# Mutating a minibinder against glutamine amidotransferase

The target was a glutamine amidotransferase, possibly a single domain of it.

Target sequence: MLLVVDNGSVYTQSLLNCIKELNIDFACHPFDEISNLDSVKYSSIILSGRRKNNPIMNVVNSQLIKHAVREKKPLLGICYGAEILALTLGGTIKKMNESRYGNHEIDITGINPLCAGKIQVFESHAFKVAKLSSSFIQIAKSTSCEFEIFQLDSLNIFGTQFHPEMSQDGKELLARFIDIQ

Starting binder sequence: MKITAEMIKEELEELMLNFVRNLAEEEGLSLNEFAKKHVTDIFVGYDEDMDDYYLGQEYKDDDGEKIEDLHWFWNNKKDLEEIKKEVKKILKL

Every structure and binding outcome described here was computed, not measured.

## 1. Phenylalanine in place of Trp72

The first variant changed Trp72, in the binder's third strand, which rested against Asn58 and Val59 on a target helix. With phenylalanine there, the binder's predicted hold on the target was essentially unchanged, and the starting design remained the parent sequence.

The smaller ring left those two residues for the target's Leu87, and binder Asp52 lost its hydrogen bond to target Asn53. The new hydrophobic contact may have offset the losses.

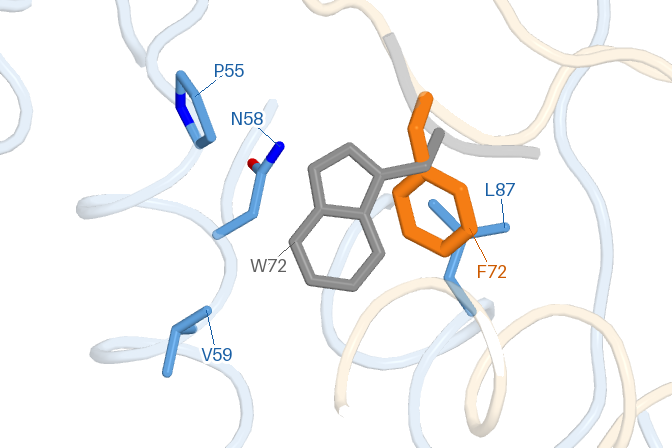
Phenylalanine in place of Trp72, with the old side chain gray, the new one orange, and target residues Pro55, Asn58, Val59 and Leu87 blue. Each close-up shows one of several predicted models, with close polar atoms joined by dashes; the description keeps to bonds found in a majority of the models.

## 2. Tryptophan in place of Ile3

Ile3, in the binder's N-terminal loop, lay against the target's Ile56 and Val59. As far as predicted binding went, tryptophan was neutral, and it was not kept.

The indole retained Val59 and reached target Gln63 instead of Ile56, while binder Ile8 lost contact with target Pro55. This position apparently had room for a larger hydrophobic group but gained nothing from it.

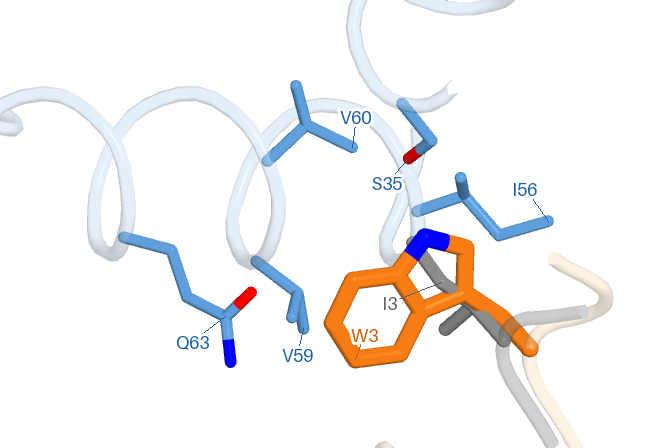
Tryptophan in place of Ile3, beside target residues Ile56, Val59, Val60 and Gln63.

## 3. Valine in place of Ile8

Ile8, on the binder's first helix, touched the target's Pro55 and Val59. The computed call for valine was that binding stayed flat, so the parent sequence stood.

Valine preserved both contacts. It is branched like isoleucine and only one carbon smaller, which probably left enough hydrocarbon to cover this nonpolar patch.

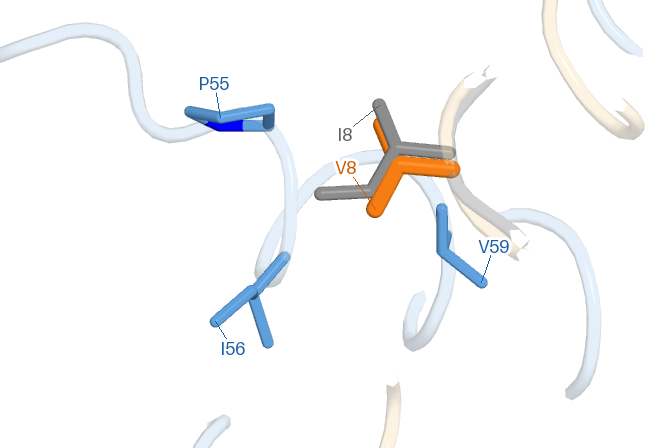
Valine in place of Ile8, with target residues Pro55, Ile56 and Val59.

## 4. Glutamate in place of Lys60

Lys60, in the binder's second strand, had no lasting contact with the target. Benchmarked against the parent sequence, the glutamate variant ranked about equally for predicted binding and was set aside.

Glutamate found no partner either, although neighboring binder Tyr59 gained a hydrogen bond to target Lys131. The charge reversal was presumably too far from the target to matter.

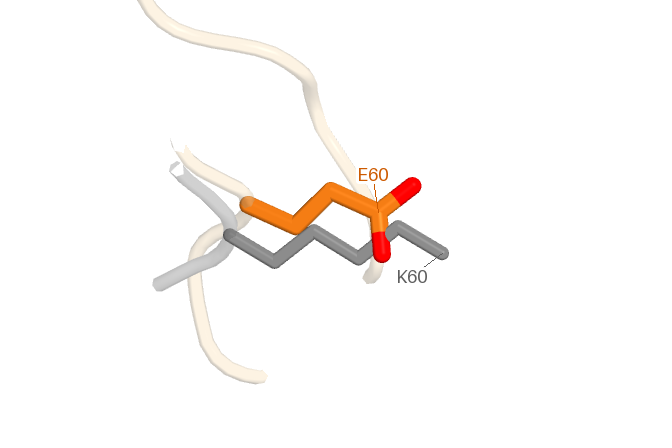
Glutamate in place of Lys60, with no target residue near enough to draw.

## 5. Glycine in place of Glu26

Glu26, farther along the binder's first helix, hydrogen-bonded to both the backbone and the side chain of Ser134 in a target loop. After the mutation to glycine, modelled binding deteriorated, and glutamate was retained.

Without a side chain, the position no longer engaged the target. Losing the hydrogen bonds was the simplest explanation, though glycine's tendency to destabilize helices may have contributed.

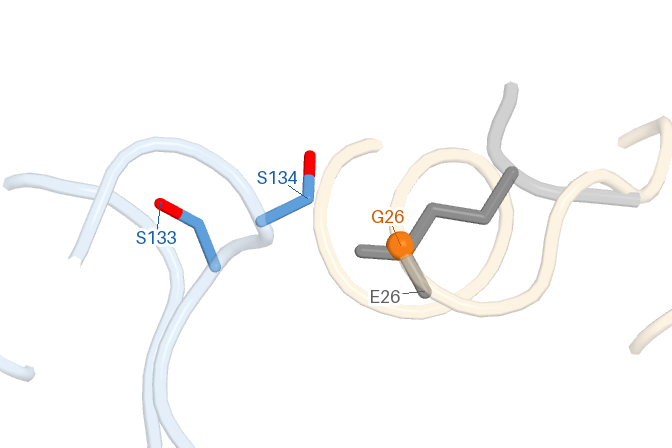
Glycine in place of Glu26, near target residues Ser133 and Ser134.

## 6. Glutamine in place of Phe73

Phe73, in the binder's third strand, leaned on the target's Asn53 and Phe127, and its backbone hydrogen-bonded to Asn53. With glutamine in place, the binder was predicted to bind about the same, and the parent sequence was kept.

Glutamine maintained these interactions and added a hydrogen bond to target Arg50. The aromatic ring therefore seemed dispensable, at least when its replacement could cover similar ground and find a polar partner.

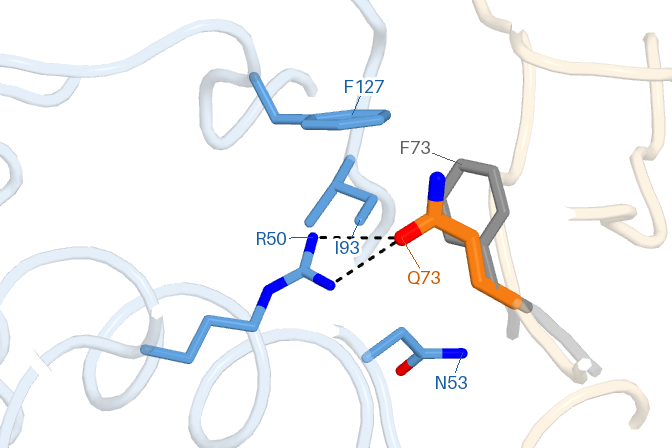
Glutamine in place of Phe73, among target residues Arg50, Asn53, Ile93 and Phe127.

## 7. Glutamine in place of Trp74

Next along the same binder strand, Trp74 sat against the target's Pro55. With glutamine substituted, the computed hold on the target neither tightened nor loosened appreciably, so tryptophan stayed.

Glutamine still met Pro55, and binder Glu11 settled against target Ser62. Contact with this proline apparently did not require a large ring system.

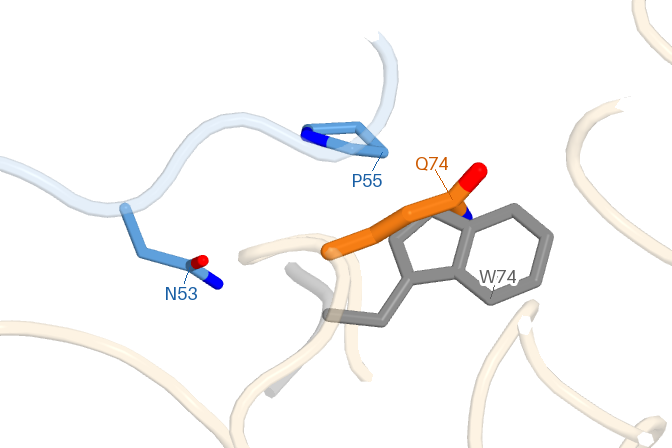
Glutamine in place of Trp74, with target residues Asn53 and Pro55.

## 8. Aspartate in place of Ile3

This variant returned to binder Ile3, which covered the target's Ile56 and Val59. For predicted binding, aspartate was detrimental, and it was discarded.

The new residue made no stable contact with the target. A short, charged side chain is costly to strip of water and offers little to a hydrophobic surface. Taken with the tolerated tryptophan, this suggested that nonpolar character mattered more here than size.

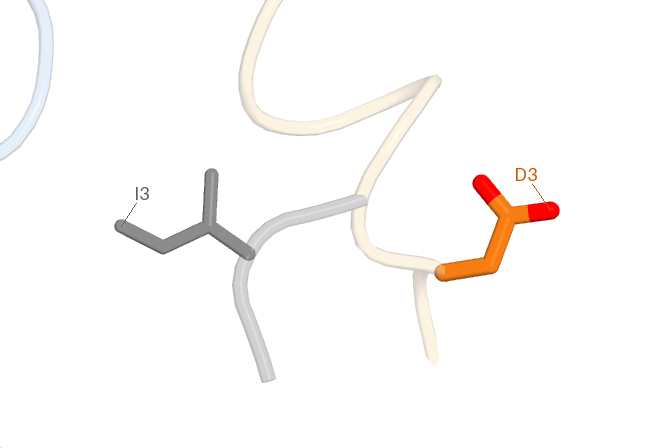
Aspartate in place of Ile3, with the old binder laid onto the new pose and no target residue close enough to draw.

## 9. Threonine in place of His71

His71, in the binder's third strand, only grazed the target's Leu87, Gly91, Thr92 and Ile93. The call for threonine was that predicted binding went up sharply, and this variant became the parent sequence.

Threonine itself merely brushed Leu87 and Ile93. On the binder's first helix, Leu23 gained contact with target Lys131, while Phe19 drew away from target Gly90, Gly91 and Lys131. These contacts did not explain so large a gain. One possibility is that threonine, being small and β-branched, favored the strand conformation and let it sit better beside the target's strand.

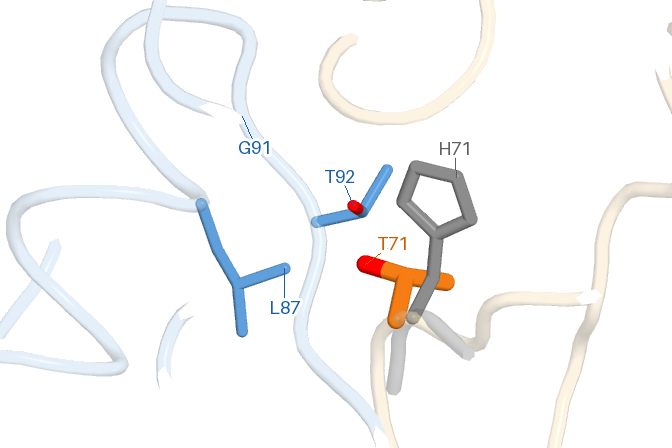
Threonine in place of His71, near target residues Leu87, Gly91 and Thr92.

## 10. Aspartate in place of Met50

In the new parent sequence, Met50 reached from a binder loop to the target's Arg50 and Phe127. The aspartate variant ranked lower for predicted binding and was dropped.

Aspartate kept only a glancing contact with Phe127 and formed no salt bridge with Arg50, despite their opposite charges. The site probably benefited from methionine's length and nonpolar surface, which a short carboxylate could not supply.

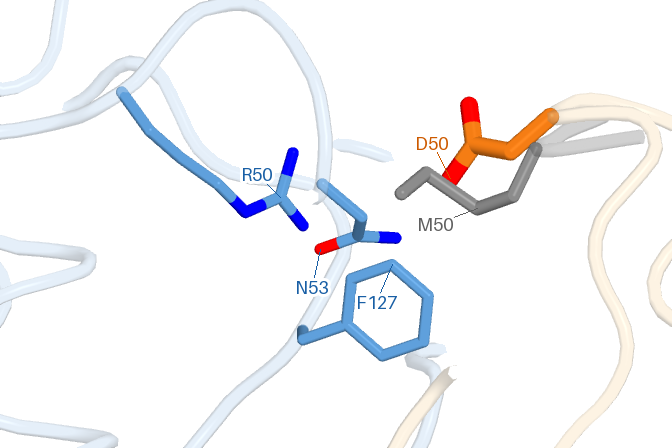
Aspartate in place of Met50, with target residues Arg50, Asn53 and Phe127.

## 11. Glutamine in place of Leu15

Leu15, on the binder's first helix, nestled against Leu87 and Thr88 on a target helix. After the mutation to glutamine, modelled binding improved, and Gln15 joined Thr71 in the parent sequence.

Glutamine kept both contacts and hydrogen-bonded to target Ser62, taking over that role from binder Glu11. Binder Thr71 now lay against Leu87 as Trp72 left it, and binder Met50 lost contact with target Arg50. The likely advantage was a side chain that could rest its methylenes on one helix while offering its amide to a hydroxyl on another, though the neighboring shifts may also have helped.

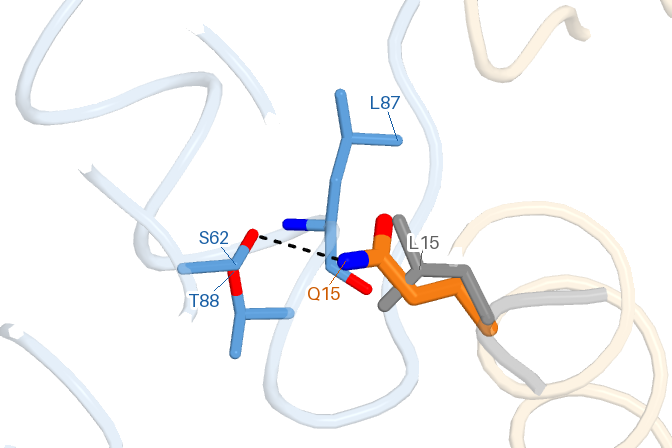
Glutamine in place of Leu15, beside target residues Ser62, Leu87 and Thr88.

## 12. Isoleucine in place of Leu70

Leu70 paired the binder's third strand with the target's Ile93 through a backbone-to-backbone hydrogen bond, and its side chain touched Ile93 and target Phe127. With isoleucine in place, the binder was expected to bind about as well, so leucine remained.

Both interactions with Ile93 survived, but the Phe127 contact did not. Elsewhere, binder Thr71 and Trp72 lost target Leu87 and Val59, respectively, while binder Glu11 and Trp72 gained hydrogen bonds to target Ser62 and Asn53. These and other small exchanges seemed to cancel out.

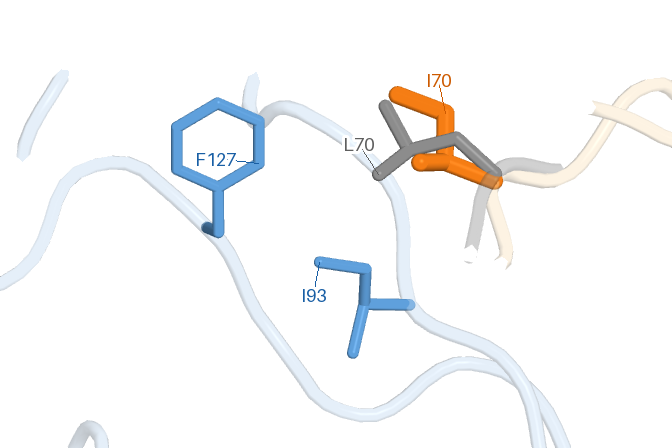
Isoleucine in place of Leu70, with target residues Ile93 and Phe127.

## 13. Aspartate in place of Asn75

Asn75, in the loop after the binder's third strand, had no consistent partner on the target. With aspartate there, the predicted hold was much as before, and the mutation was not carried forward.

Aspartate did not engage the target either, which probably explained why the added charge was tolerated. Binder Glu11 lost contact with target Val59 at no evident cost.

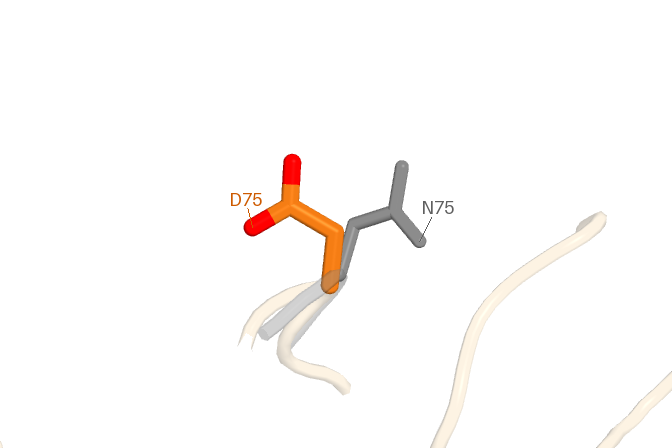
Aspartate in place of Asn75, with no target residue close enough to be shown.

## 14. Tyrosine in place of Leu70

This variant again changed binder Leu70, which bonded to the backbone of target Ile93 and touched both that residue and target Phe127. In terms of computed binding, tyrosine was detrimental, and the parent sequence stood.

Tyrosine kept all of leucine's contacts and also reached target Lys95. However, the backbone hydrogen bond from binder Glu68 to target Lys94 disappeared, as did binder Thr71's contact with target Leu87. The isoleucine variant had lost the latter without penalty, so the likelier cause was that the bulky ring disturbed the alignment of the strands.

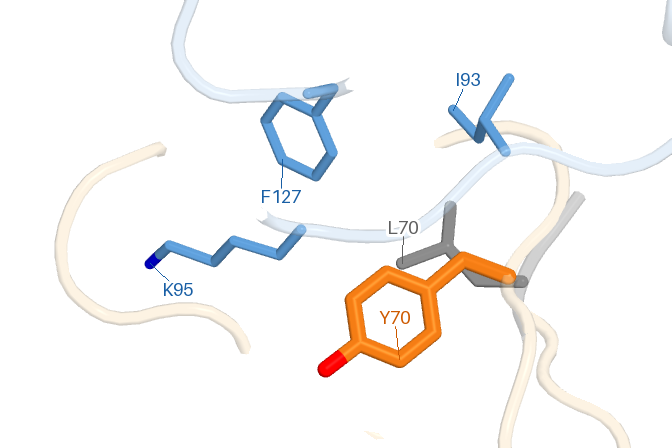
Tyrosine in place of Leu70, among target residues Ile93, Lys95 and Phe127.

## 15. Tyrosine in place of Ile8

Binder Ile8 still rested on the target's Pro55 and Val59. Set against the parent sequence, the tyrosine variant ranked far lower for predicted binding and was rejected.

Tyrosine touched the same two residues, but binder Glu11 and Trp72 both lost Val59, and binder Glu68 lost its backbone hydrogen bond to target Lys94. Since the smaller valine had been tolerated in the starting design, the ring was probably too large for the space and displaced its neighbors.

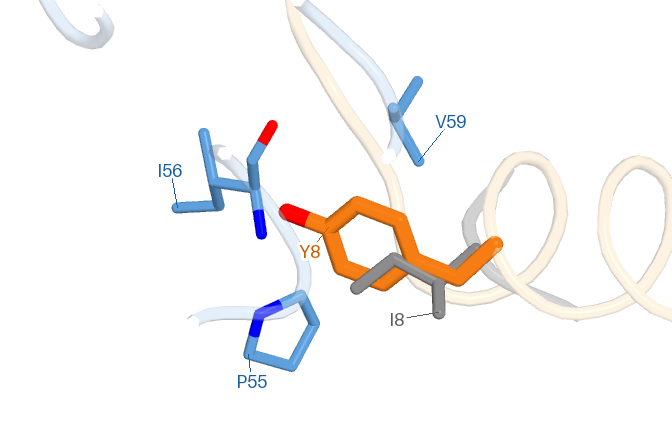
Tyrosine in place of Ile8, with target residues Pro55, Ile56 and Val59.

## The final design

The best design was variant 11, with threonine in place of His71 and glutamine in place of Leu15. It ranked far above the starting design for predicted binding, and its interface was modelled with confidence.

Final binder sequence: MKITAEMIKEELEEQMLNFVRNLAEEEGLSLNEFAKKHVTDIFVGYDEDMDDYYLGQEYKDDDGEKIEDLTWFWNNKKDLEEIKKEVKKILKL

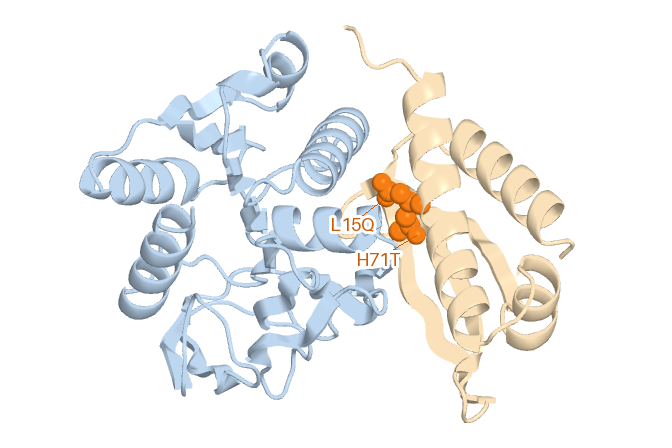
The whole final complex, with the target pale blue, the binder pale orange, and the mutated side chains Gln15 and Thr71 as orange spheres.

## What this target wants from a binder

The predictions favored a binder strand laid along the target's Thr92 to Lys95. Binder Glu68 and Leu70 supplied backbone hydrogen bonds, with leucine or isoleucine suiting position 70. Threonine at position 71 gave the largest predicted gain, and glutamine at position 15 gave another, combining contact with target Leu87 and Thr88 with a hydrogen bond to Ser62.

Over the target's Pro55, Ile56 and Val59, the models favored a hydrophobic residue at binder position 3 and a compact aliphatic one at position 8. They also preferred methionine to aspartate at position 50, beside target Phe127, and a hydrogen-bonding glutamate to glycine at position 26, beside target Ser134. Aromatic positions 72 to 74 each tolerated the one replacement tried. Binder Glu11 and Glu14 formed salt bridges with target Lys66, Asp69 with Lys94, and Asp47 and Asp49 with Lys95, although no variant tested their importance.

The predictions argued against aspartate at positions 3 and 50, glycine at 26, and a bulky tyrosine at 70 or, especially, at 8. Changing the charge at positions 60 and 75, away from the target, brought no predicted benefit.